# Nanobody edits against ribonuclease P protein component 2

The target was ribonuclease P protein component 2 from Methanobacteriaceae, a subunit of the enzyme that trims the 5′ ends of precursor tRNAs. The site combined a helical surface with neighboring strands and a short loop.

Target sequence, possibly a single domain of the protein: MKLKILPPTLRVKKRYVTFELISQIPLRREDVIFIIGEASQDLYGACGTSRFDLWLVKLWKCHSTPDETVMKGIFRCNRDELESVMAIIPTITRFKGRRVVFHTLGISGTIKSAIKKFIKP

Starting nanobody (VHH, 124 residues): QVQLVESGGGLVQPGGSLRLSCAASGFTLGVYLMGWFRQDPGKEREFVAALSGFGGNTAYADSVKGRFTISRDNAKNTLYLQMNNPKPEDTAVYYCARGEGSSIRTEAEEYDYWGQGTQVTVSS

In silico complex, binder last:
């Protein structure tokens, strides 16, 4: 095993939010990143959003029909910001004039745990 | 398929200006953390500037603050570095880099994709 001194931002503890997203239109990965980032900026501004260190780390398409796409994903934030970040999720109700449903499946300390518990239990 | 291609480097006189470009393909530049780094031969890459995808937050190395400006054009999927009033110590190979997350990062190890670099030479 190789010991490495990590950069400061990588040493900050993270939390992983596993979510389900239901959309009436197809979404690219960057659309989902945009949805999360815009909601955060609307609620907390650019400074708050920067403090949270938000990022979409995994995304899967679970089900797709012409009128409905169901996706699951994992996004991360800084651990100490988790409660503020969780408040973003219920504000996400639309994208491009269409309804979306965005809800939390669970919280975990690692990506591996998130997948085991909420994606592939 | 992620590619970053820098251009616009060359010889510039002190007090002049130069604009570097970084054309991105394979991803949407506007939602990612983007950065500029530079490197002298035999030295590690040095942070120059970063621009977040969320809210457009920026950060600059102290040595370039007030002289360089990072920006992007989302329609062209291109990142820029405007270099005003360059000094001989700004001579280096300049690299465009992509990172992740909504926080600004100044360490090269936190960026996952890099361009090939463009040489900037400021005459003495």
């Amino acid at each position: 095993m190789k010991l490495k001194i990590l950069p400061p931002t990588l040493r900050v503890k993270k939390r992983y939010v596993t979510f389900e997203l239901i959309s009436q239109i197809p979404l690219r990965r960057e659309d989902v990143i945009f949805i999360i980032g815009e909601a955060s900026q609307d609620l907390y501004g650019a400074c708050g959003t920067s403090r949270f260190d938000l990022w979409l780390v995994k995304l899967w398409k679970c089900h797709s029909t012409p009128d409905e796409t169901v996706m699951k994903g994992i996004f991360r934030c800084n651990r100490d910001e988790l409660e503020s970040v969780m408040a973003i999720i219920p504000t996400i109700t639309r994208f491009k004039g269409r309804r979306v449903v965005f809800h939390t499946l669970g919280i975990s300390g690692t990506i591996k745990s998130a997948i085991k518990k909420f994606i592939k239990p | 398929q992620v590619q970053l291609v820098e251009s616009g480097g060359g010889l510039v006189q002190p007090g002049g200006s130069l604009r570097l470009s970084c054309a991105a393909s394979g991803f949407t530049l506007g939602v990612y953390l983007m950065g500029w780094f530079r490197q002298d031969p035999g030295k590690e890459r040095e942070f120059v500037a970063a621009l977040s995808g969320f809210g457009g937050n920026t950060a600059y190395a102290d040595s370039v603050k007030g002289r360089f400006t990072i920006s992007r054009d989302n329609a062209k999927n291109t990142l820029y570095l405007q270099m005003n009033n360059p000094k001989p110590e700004d001579t280096a190979v300049y690299y465009c880099a992509r990172g992740e997350g909504s926080s600004i990062r100044t360490e090269a190890e936190e960026y996952d994709y890099w361009g090939q670099g463009t040489q900037v030479t400021v005459s003495s």

Numbering runs sequentially along each chain and follows no antibody scheme. All structures and changes in binding were computed, and none was checked by experiment.

In the starting model, the nanobody's CDR1 and CDR2 covered the target's helix around Glu30, Ile33 and Gly37, while CDR3 ran along target residues Thr49 to Trp55. Each trial edited the nanobody and was compared with the best design so far, initially the starting sequence.

## Trial 1: Gly55→Ala + Ser103→Thr

This pair came out far behind in the prediction. Gly55 in CDR2 had hydrogen bonded through its backbone to target Gln41, and Ser103 in CDR3 to the target's Asp53 and Ser50 backbone. Alanine restricts the backbone and threonine adds a branch, so either could have disturbed a close fit. The variant had no reliable binding position from which to read new contacts, and the design stayed unchanged.

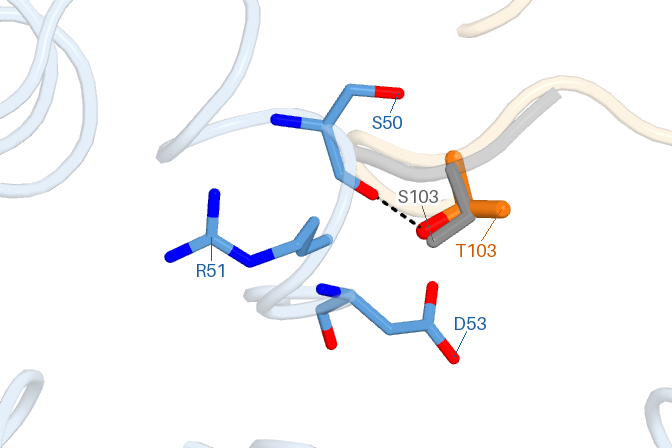
Ser103→Thr near target Ser50, Arg51 and Asp53, with the old side chain gray, the new one orange and target residues blue. Only one of the repeated predictions is pictured each time, with dashes for its possible hydrogen bonds; a bond that most other predictions lack is treated as absent in the text.

## Trial 2: Glu100→Tyr + Ser103→His

By the model, the variant was much less likely to bind, and it was dropped. Glu100 in CDR3 had rested against target Trp55 and hydrogen bonded to it. Tyrosine removed the charge there, while histidine put a ring where a small serine had met target Asp53. Crowding was plausible, but the complex was too uncertain to show it.

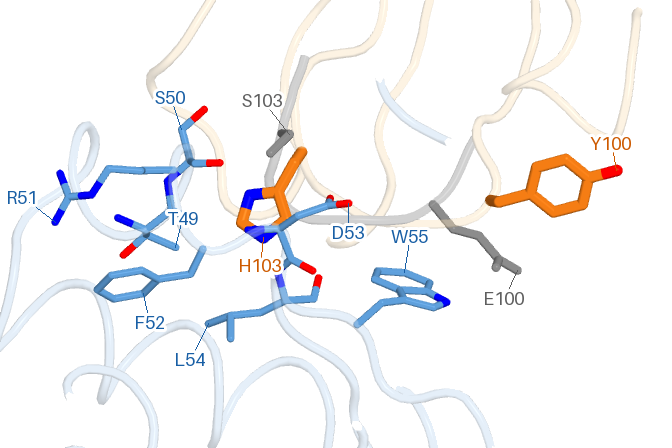
Glu100→Tyr and Ser103→His laid onto the earlier pose, with target residues Thr49 through Trp55.

## Trial 3: Ser102→Thr + Arg105→Asn

The prediction put these edits far behind, with no dependable docking, so neither was kept. Ser102 in CDR3 had hydrogen bonded to the backbones of target Thr49, Asp53 and Leu54, and threonine retained a hydroxyl capable of such bonds. Asparagine, however, could not reproduce Arg105's salt bridge with target Asp53. That loss may have outweighed relief from the nearby positive charges of target Lys14 and Arg76.

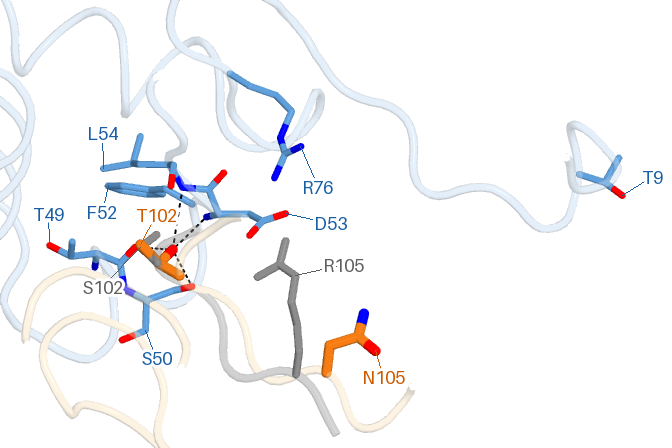
Ser102→Thr and Arg105→Asn, with target residues including Thr49, Asp53, Leu54 and Arg76.

## Trial 4: Ser102→Phe + Glu109→Gly

Binding became far less likely in the model, and the pair was discarded. Phenylalanine took away the hydroxyl that had engaged the target backbone and added a large ring in its place. Glu109, farther along CDR3, had made no steady target contact, though glycine could have loosened the loop. With no trustworthy complex to inspect, position 102 was only the likelier suspect.

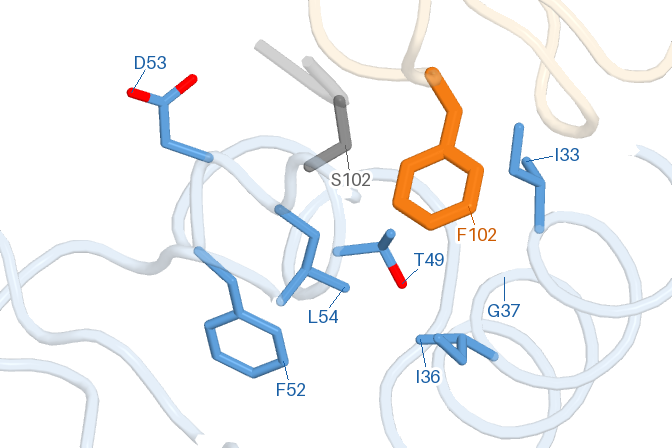
Ser102→Phe with target residues including Ile33, Thr49, Asp53 and Leu54.

## Trial 5: Gly101→Ile + Ser103→Arg

This combination finished far behind in the prediction and was set aside. Gly101 in CDR3 had only grazed target Asp53, Leu54, Trp55 and Arg76, but light contact by glycine need not mean room for a side chain. Arginine at 103 could in principle have paired with target Asp53, at the price of much more bulk. The model found no convincing placement for the variant.

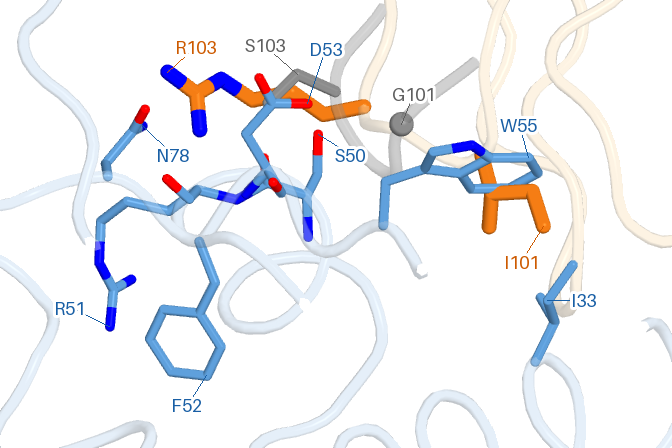
Gly101→Ile and Ser103→Arg laid onto the earlier pose, with target residues including Ser50, Asp53 and Trp55.

## Trial 6: Phe27→Trp + Glu110→Tyr

The model rated this variant far less likely to bind and could not position it reliably, so it was dropped. Phe27 in CDR1 had merely brushed target Glu30, and Glu110 in CDR3 had no lasting target contact. The contacts did not explain the loss, although the new rings might have altered the nanobody's own loop shapes.

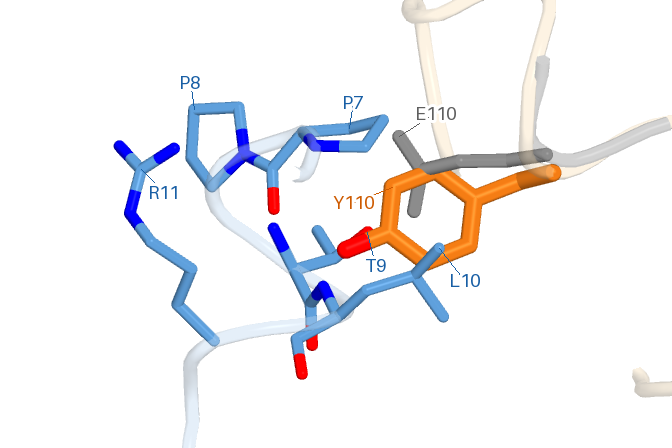
Glu110→Tyr laid onto the earlier pose, with target residues Pro7 through Arg11.

## Trial 7: Glu100→Leu + Ser102→Thr

These edits fell far behind in the prediction and were not retained. Leucine could offer a hydrophobic surface to target Trp55, but could not replace Glu100's hydrogen bond to it. Threonine again kept the hydroxyl at 102 while adding a methyl group. The docking was unresolved, and since threonine had both times arrived with another edit, its own effect was unknown.

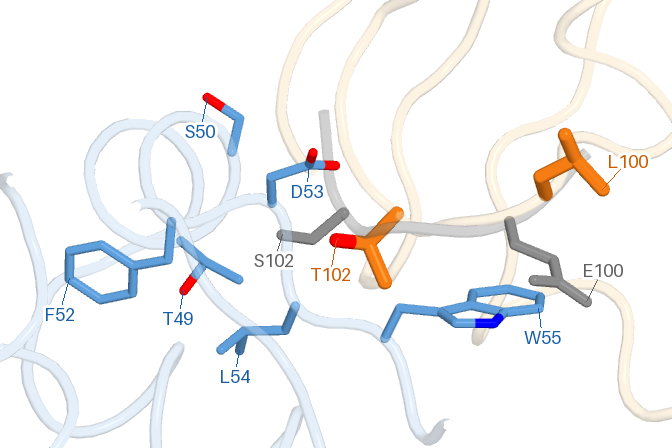
Glu100→Leu and Ser102→Thr, with target residues including Thr49, Leu54 and Trp55.

## Trial 8: Ser103→Phe + Ile104→Leu

Far less likely to bind was the model's verdict, and the starting design stood. Phenylalanine could not make Ser103's side-chain hydrogen bonds to target Ser50 and Asp53, and it needed much more space. Ile104 in CDR3 had only skimmed target Ser50, making leucine the milder change on paper. No credible complex emerged to test that reading.

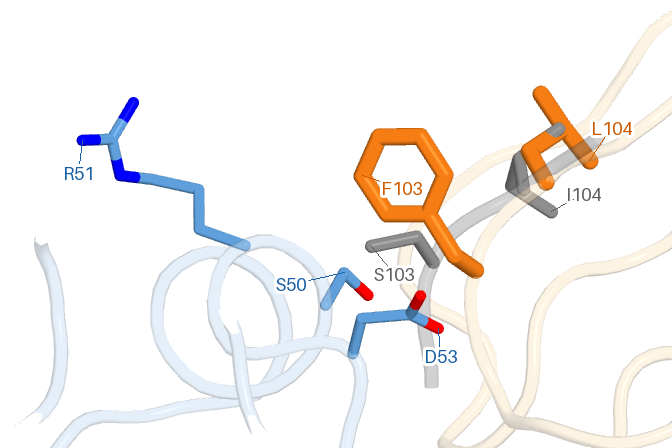
Ser103→Phe and Ile104→Leu beside target Ser50, Arg51 and Asp53.

## Trial 9: Gly55→Ala + Arg105→Thr

The variant trailed by a wide margin in the prediction, lacked a well-defined binding position and was rejected. Short, neutral threonine could not maintain Arg105's salt bridge to target Asp53, echoing the asparagine variant. Alanine may also have strained the CDR2 backbone where it had bonded to target Gln41.

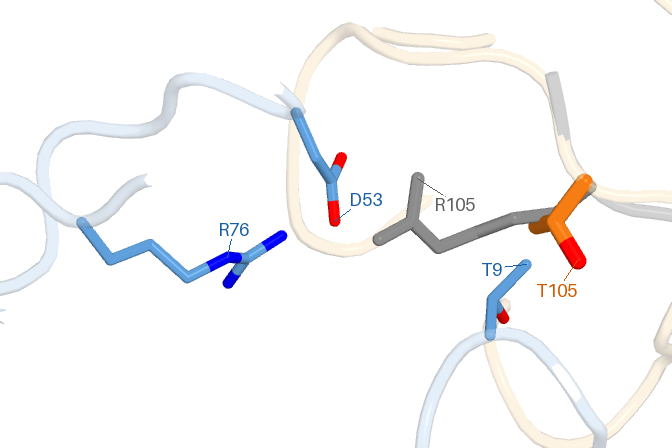
Arg105→Thr laid onto the earlier pose, with target Thr9, Asp53 and Arg76.

## Trial 10: Glu100→Asp + Gly101→Trp

According to the model, this pair was much less likely to bind, and it went no further. Aspartate preserved the charge at 100 but shortened its reach toward target Trp55. Tryptophan put the largest side chain where glycine had lain close to the target's loop and strand. Either could have displaced CDR3, whose position was no longer clear.

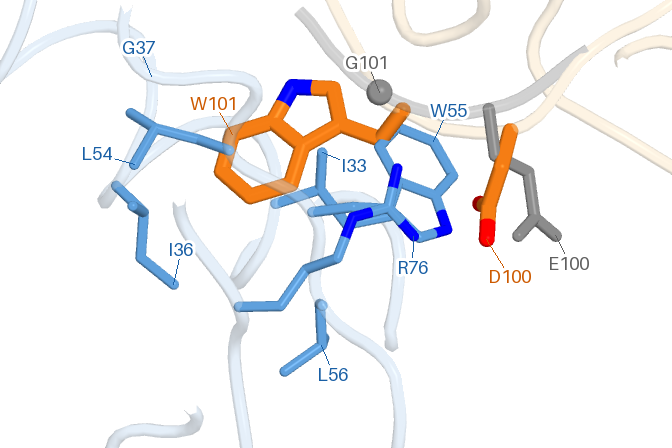
Glu100→Asp and Gly101→Trp laid onto the earlier pose, with target residues including Leu54, Trp55 and Arg76.

## Trial 11: Gly55→Ala + Ser103→Asn

The prediction left this variant far behind, without a settled complex, and it was discarded. Asparagine can hydrogen bond, but is longer than the serine that had fitted against target Ser50 and Asp53. Every enlargement at 103 had now fared badly, suggesting limited room. Alanine near target Gln41 remained another possible cause.

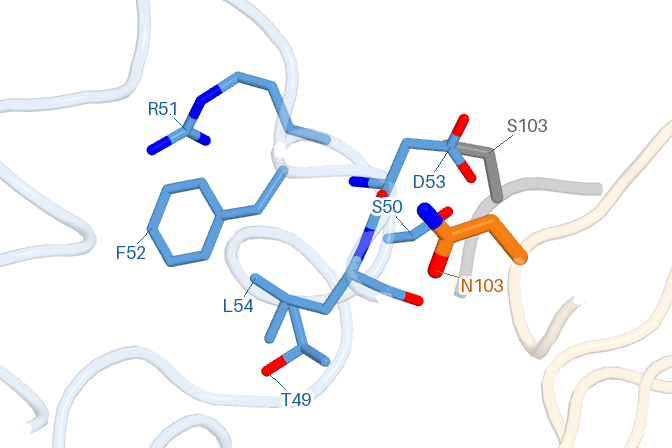
Ser103→Asn laid onto the earlier pose, with target residues Thr49 through Leu54.

## Trial 12: Tyr32→His + Gly101→Leu

Modelled binding was far less likely with these edits, so neither was adopted. Tyr32 in CDR1 had leaned against target Glu30 and Trp55, and histidine offered a smaller, more polar ring. Leucine at 101 followed isoleucine and tryptophan in yielding no reliable complex, consistent with CDR3 needing glycine's size or flexibility there.

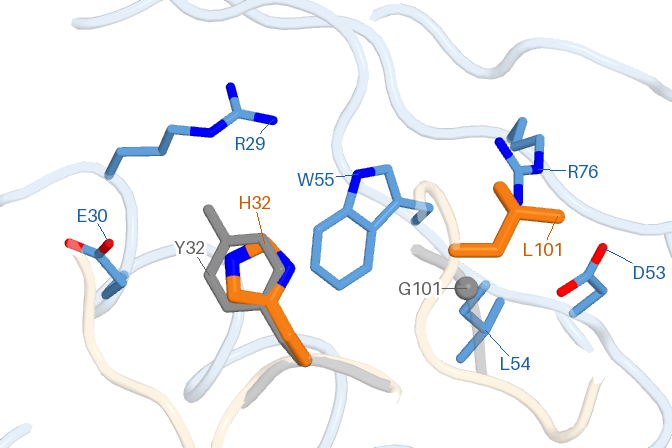
Tyr32→His and Gly101→Leu laid onto the earlier pose, with target residues including Glu30, Asp53 and Trp55.

## Trial 13: Ser102→Thr + Glu109→Arg

This pair came out far ahead in the prediction, and both edits entered the best design so far. Thr102 kept the side-chain hydrogen bonds to the backbones of target Thr49 and Leu54, along with its own backbone bonds to target Ser50 and Leu54. It gave up the bond to the target's Asp53 backbone and the packing against Leu54.

The nanobody also shifted on the target. Its Tyr32 gained contact with target Ile33, and its Arg105 with target Trp55. Meanwhile, its Gly55 lost the hydrogen bond to target Gln41, and its Ser103 lost the one to target Asp53.

Arg109, like the glutamate before it, made no steady target contact, so any contribution was presumably indirect, through charge or loop shape. Neither edit could be credited alone. Threonine evidently could be accommodated at 102, which suggested that its partner edits had mattered in trials 3 and 7.

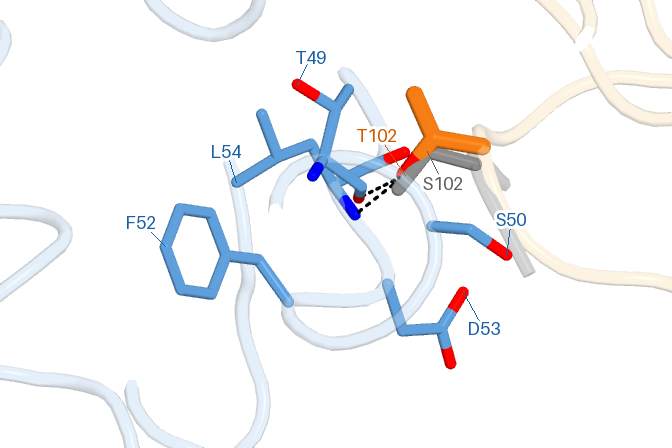
Ser102→Thr with target Thr49, Ser50, Phe52, Asp53 and Leu54.

## Trial 14: Glu100→Leu + Thr102→Phe

Against the updated design, this variant was far less likely to bind, by the model, and was dropped. In the shifted pose, Glu100 had formed a salt bridge with target Arg29 while lying against target Trp55. Leucine removed that charge, and phenylalanine removed the hydroxyl that had bonded to the target's Thr49 and Leu54 backbones. No dependable complex remained, as in the earlier trials containing either residue.

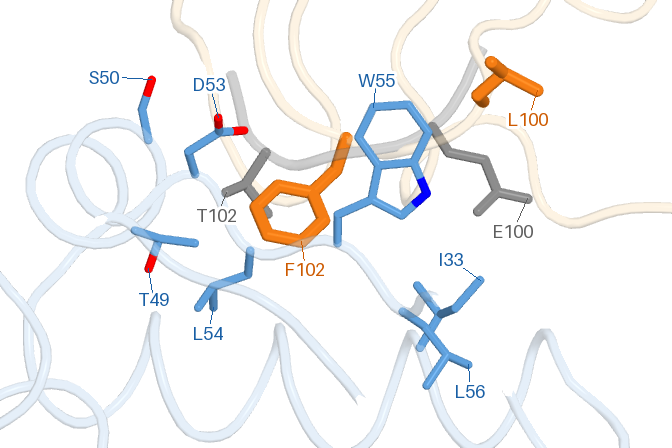
Glu100→Leu and Thr102→Phe laid onto the earlier pose, with target residues including Thr49, Leu54 and Trp55.

## Trial 15: Thr28→Ser + Ser103→Gly

The prediction placed this pair ahead, and both edits were carried forward. Ser28 in CDR1 preserved the side-chain and backbone hydrogen bonds that threonine had made to target Glu30. Ser103 had by then only rested against target Asp53, whereas Gly103 hydrogen bonded to it through the backbone. Removing the side chain may have let the loop settle more favorably, which fitted the poor results with larger residues, though a contribution from Ser28 could not be excluded.

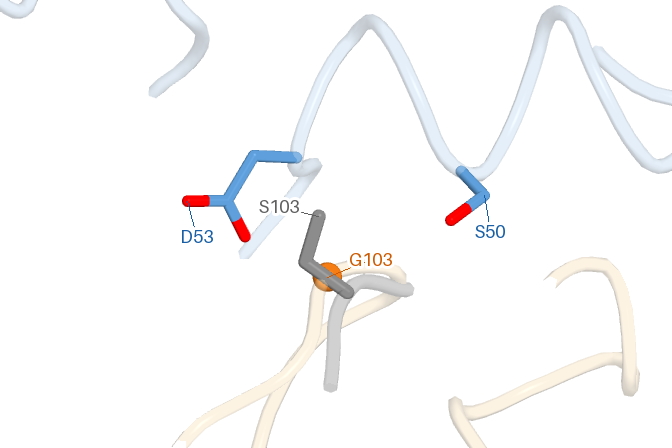
Ser103→Gly beside target Ser50 and Asp53.

## Trial 16: Val31→Thr + Gly56→Arg

These edits landed far behind in the prediction and were not kept. Val31 in CDR1 had sat snugly against target Glu30 and Ile33, but Thr31 only brushed those residues and target Phe34. Trading a methyl for a hydroxyl probably suited this partly hydrophobic patch poorly. In CDR2, Gly56 had lightly contacted target Ala46, Cys47 and Ser50, while Arg56 grazed only Ala46 and brought no compensating salt bridge.

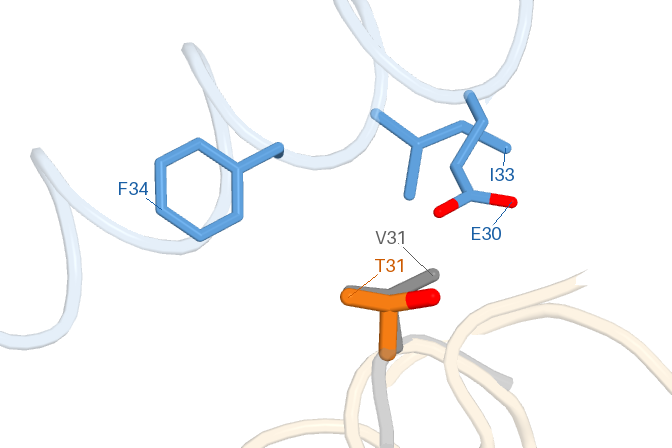
Val31→Thr with target Glu30, Ile33 and Phe34.

## The resulting design

The best design overall came from trial 15 and carried Thr28→Ser + Ser102→Thr + Ser103→Gly + Glu109→Arg. It was far more likely to bind than the starting nanobody, by the model, and its interface was predicted with confidence.

Final sequence: QVQLVESGGGLVQPGGSLRLSCAASGFSLGVYLMGWFRQDPGKEREFVAALSGFGGNTAYADSVKGRFTISRDNAKNTLYLQMNNPKPEDTAVYYCARGEGTGIRTEAREYDYWGQGTQVTVSS

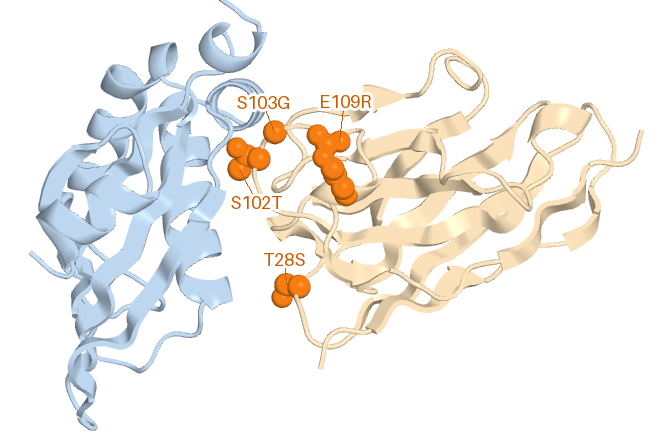
The whole final complex, with the target pale blue, the nanobody pale orange and side chains that differ from the start as orange spheres.

## What this target wants from a binder

The predictions favored a compact CDR3 that hydrogen bonded along the target's Thr49 to Leu54 stretch, with glycine at binder position 101, a small hydroxyl side chain at 102 and glycine at 103. Complementary charges flanked it: binder Glu100 paired with target Arg29 and binder Arg105 with target Asp53, and both lay against target Trp55. Arg109 accompanied the large predicted gain without an evident contact role.

On the target's helix, the favored design placed hydrophobic side chains, Val31, Tyr32 and Phe54, against Ile33. Hydroxyls on the binder's Ser28 and Tyr32 hydrogen bonded to target Glu30.

The predictions disfavored variants with bulky side chains at binder positions 101 to 103, replacements for Glu100 or Arg105, a more polar residue at 31 or 32, or side chains added to Gly55 or Gly56. Because every trial changed two residues, these preferences remained inferences, best supported where several different substitutions pointed the same way.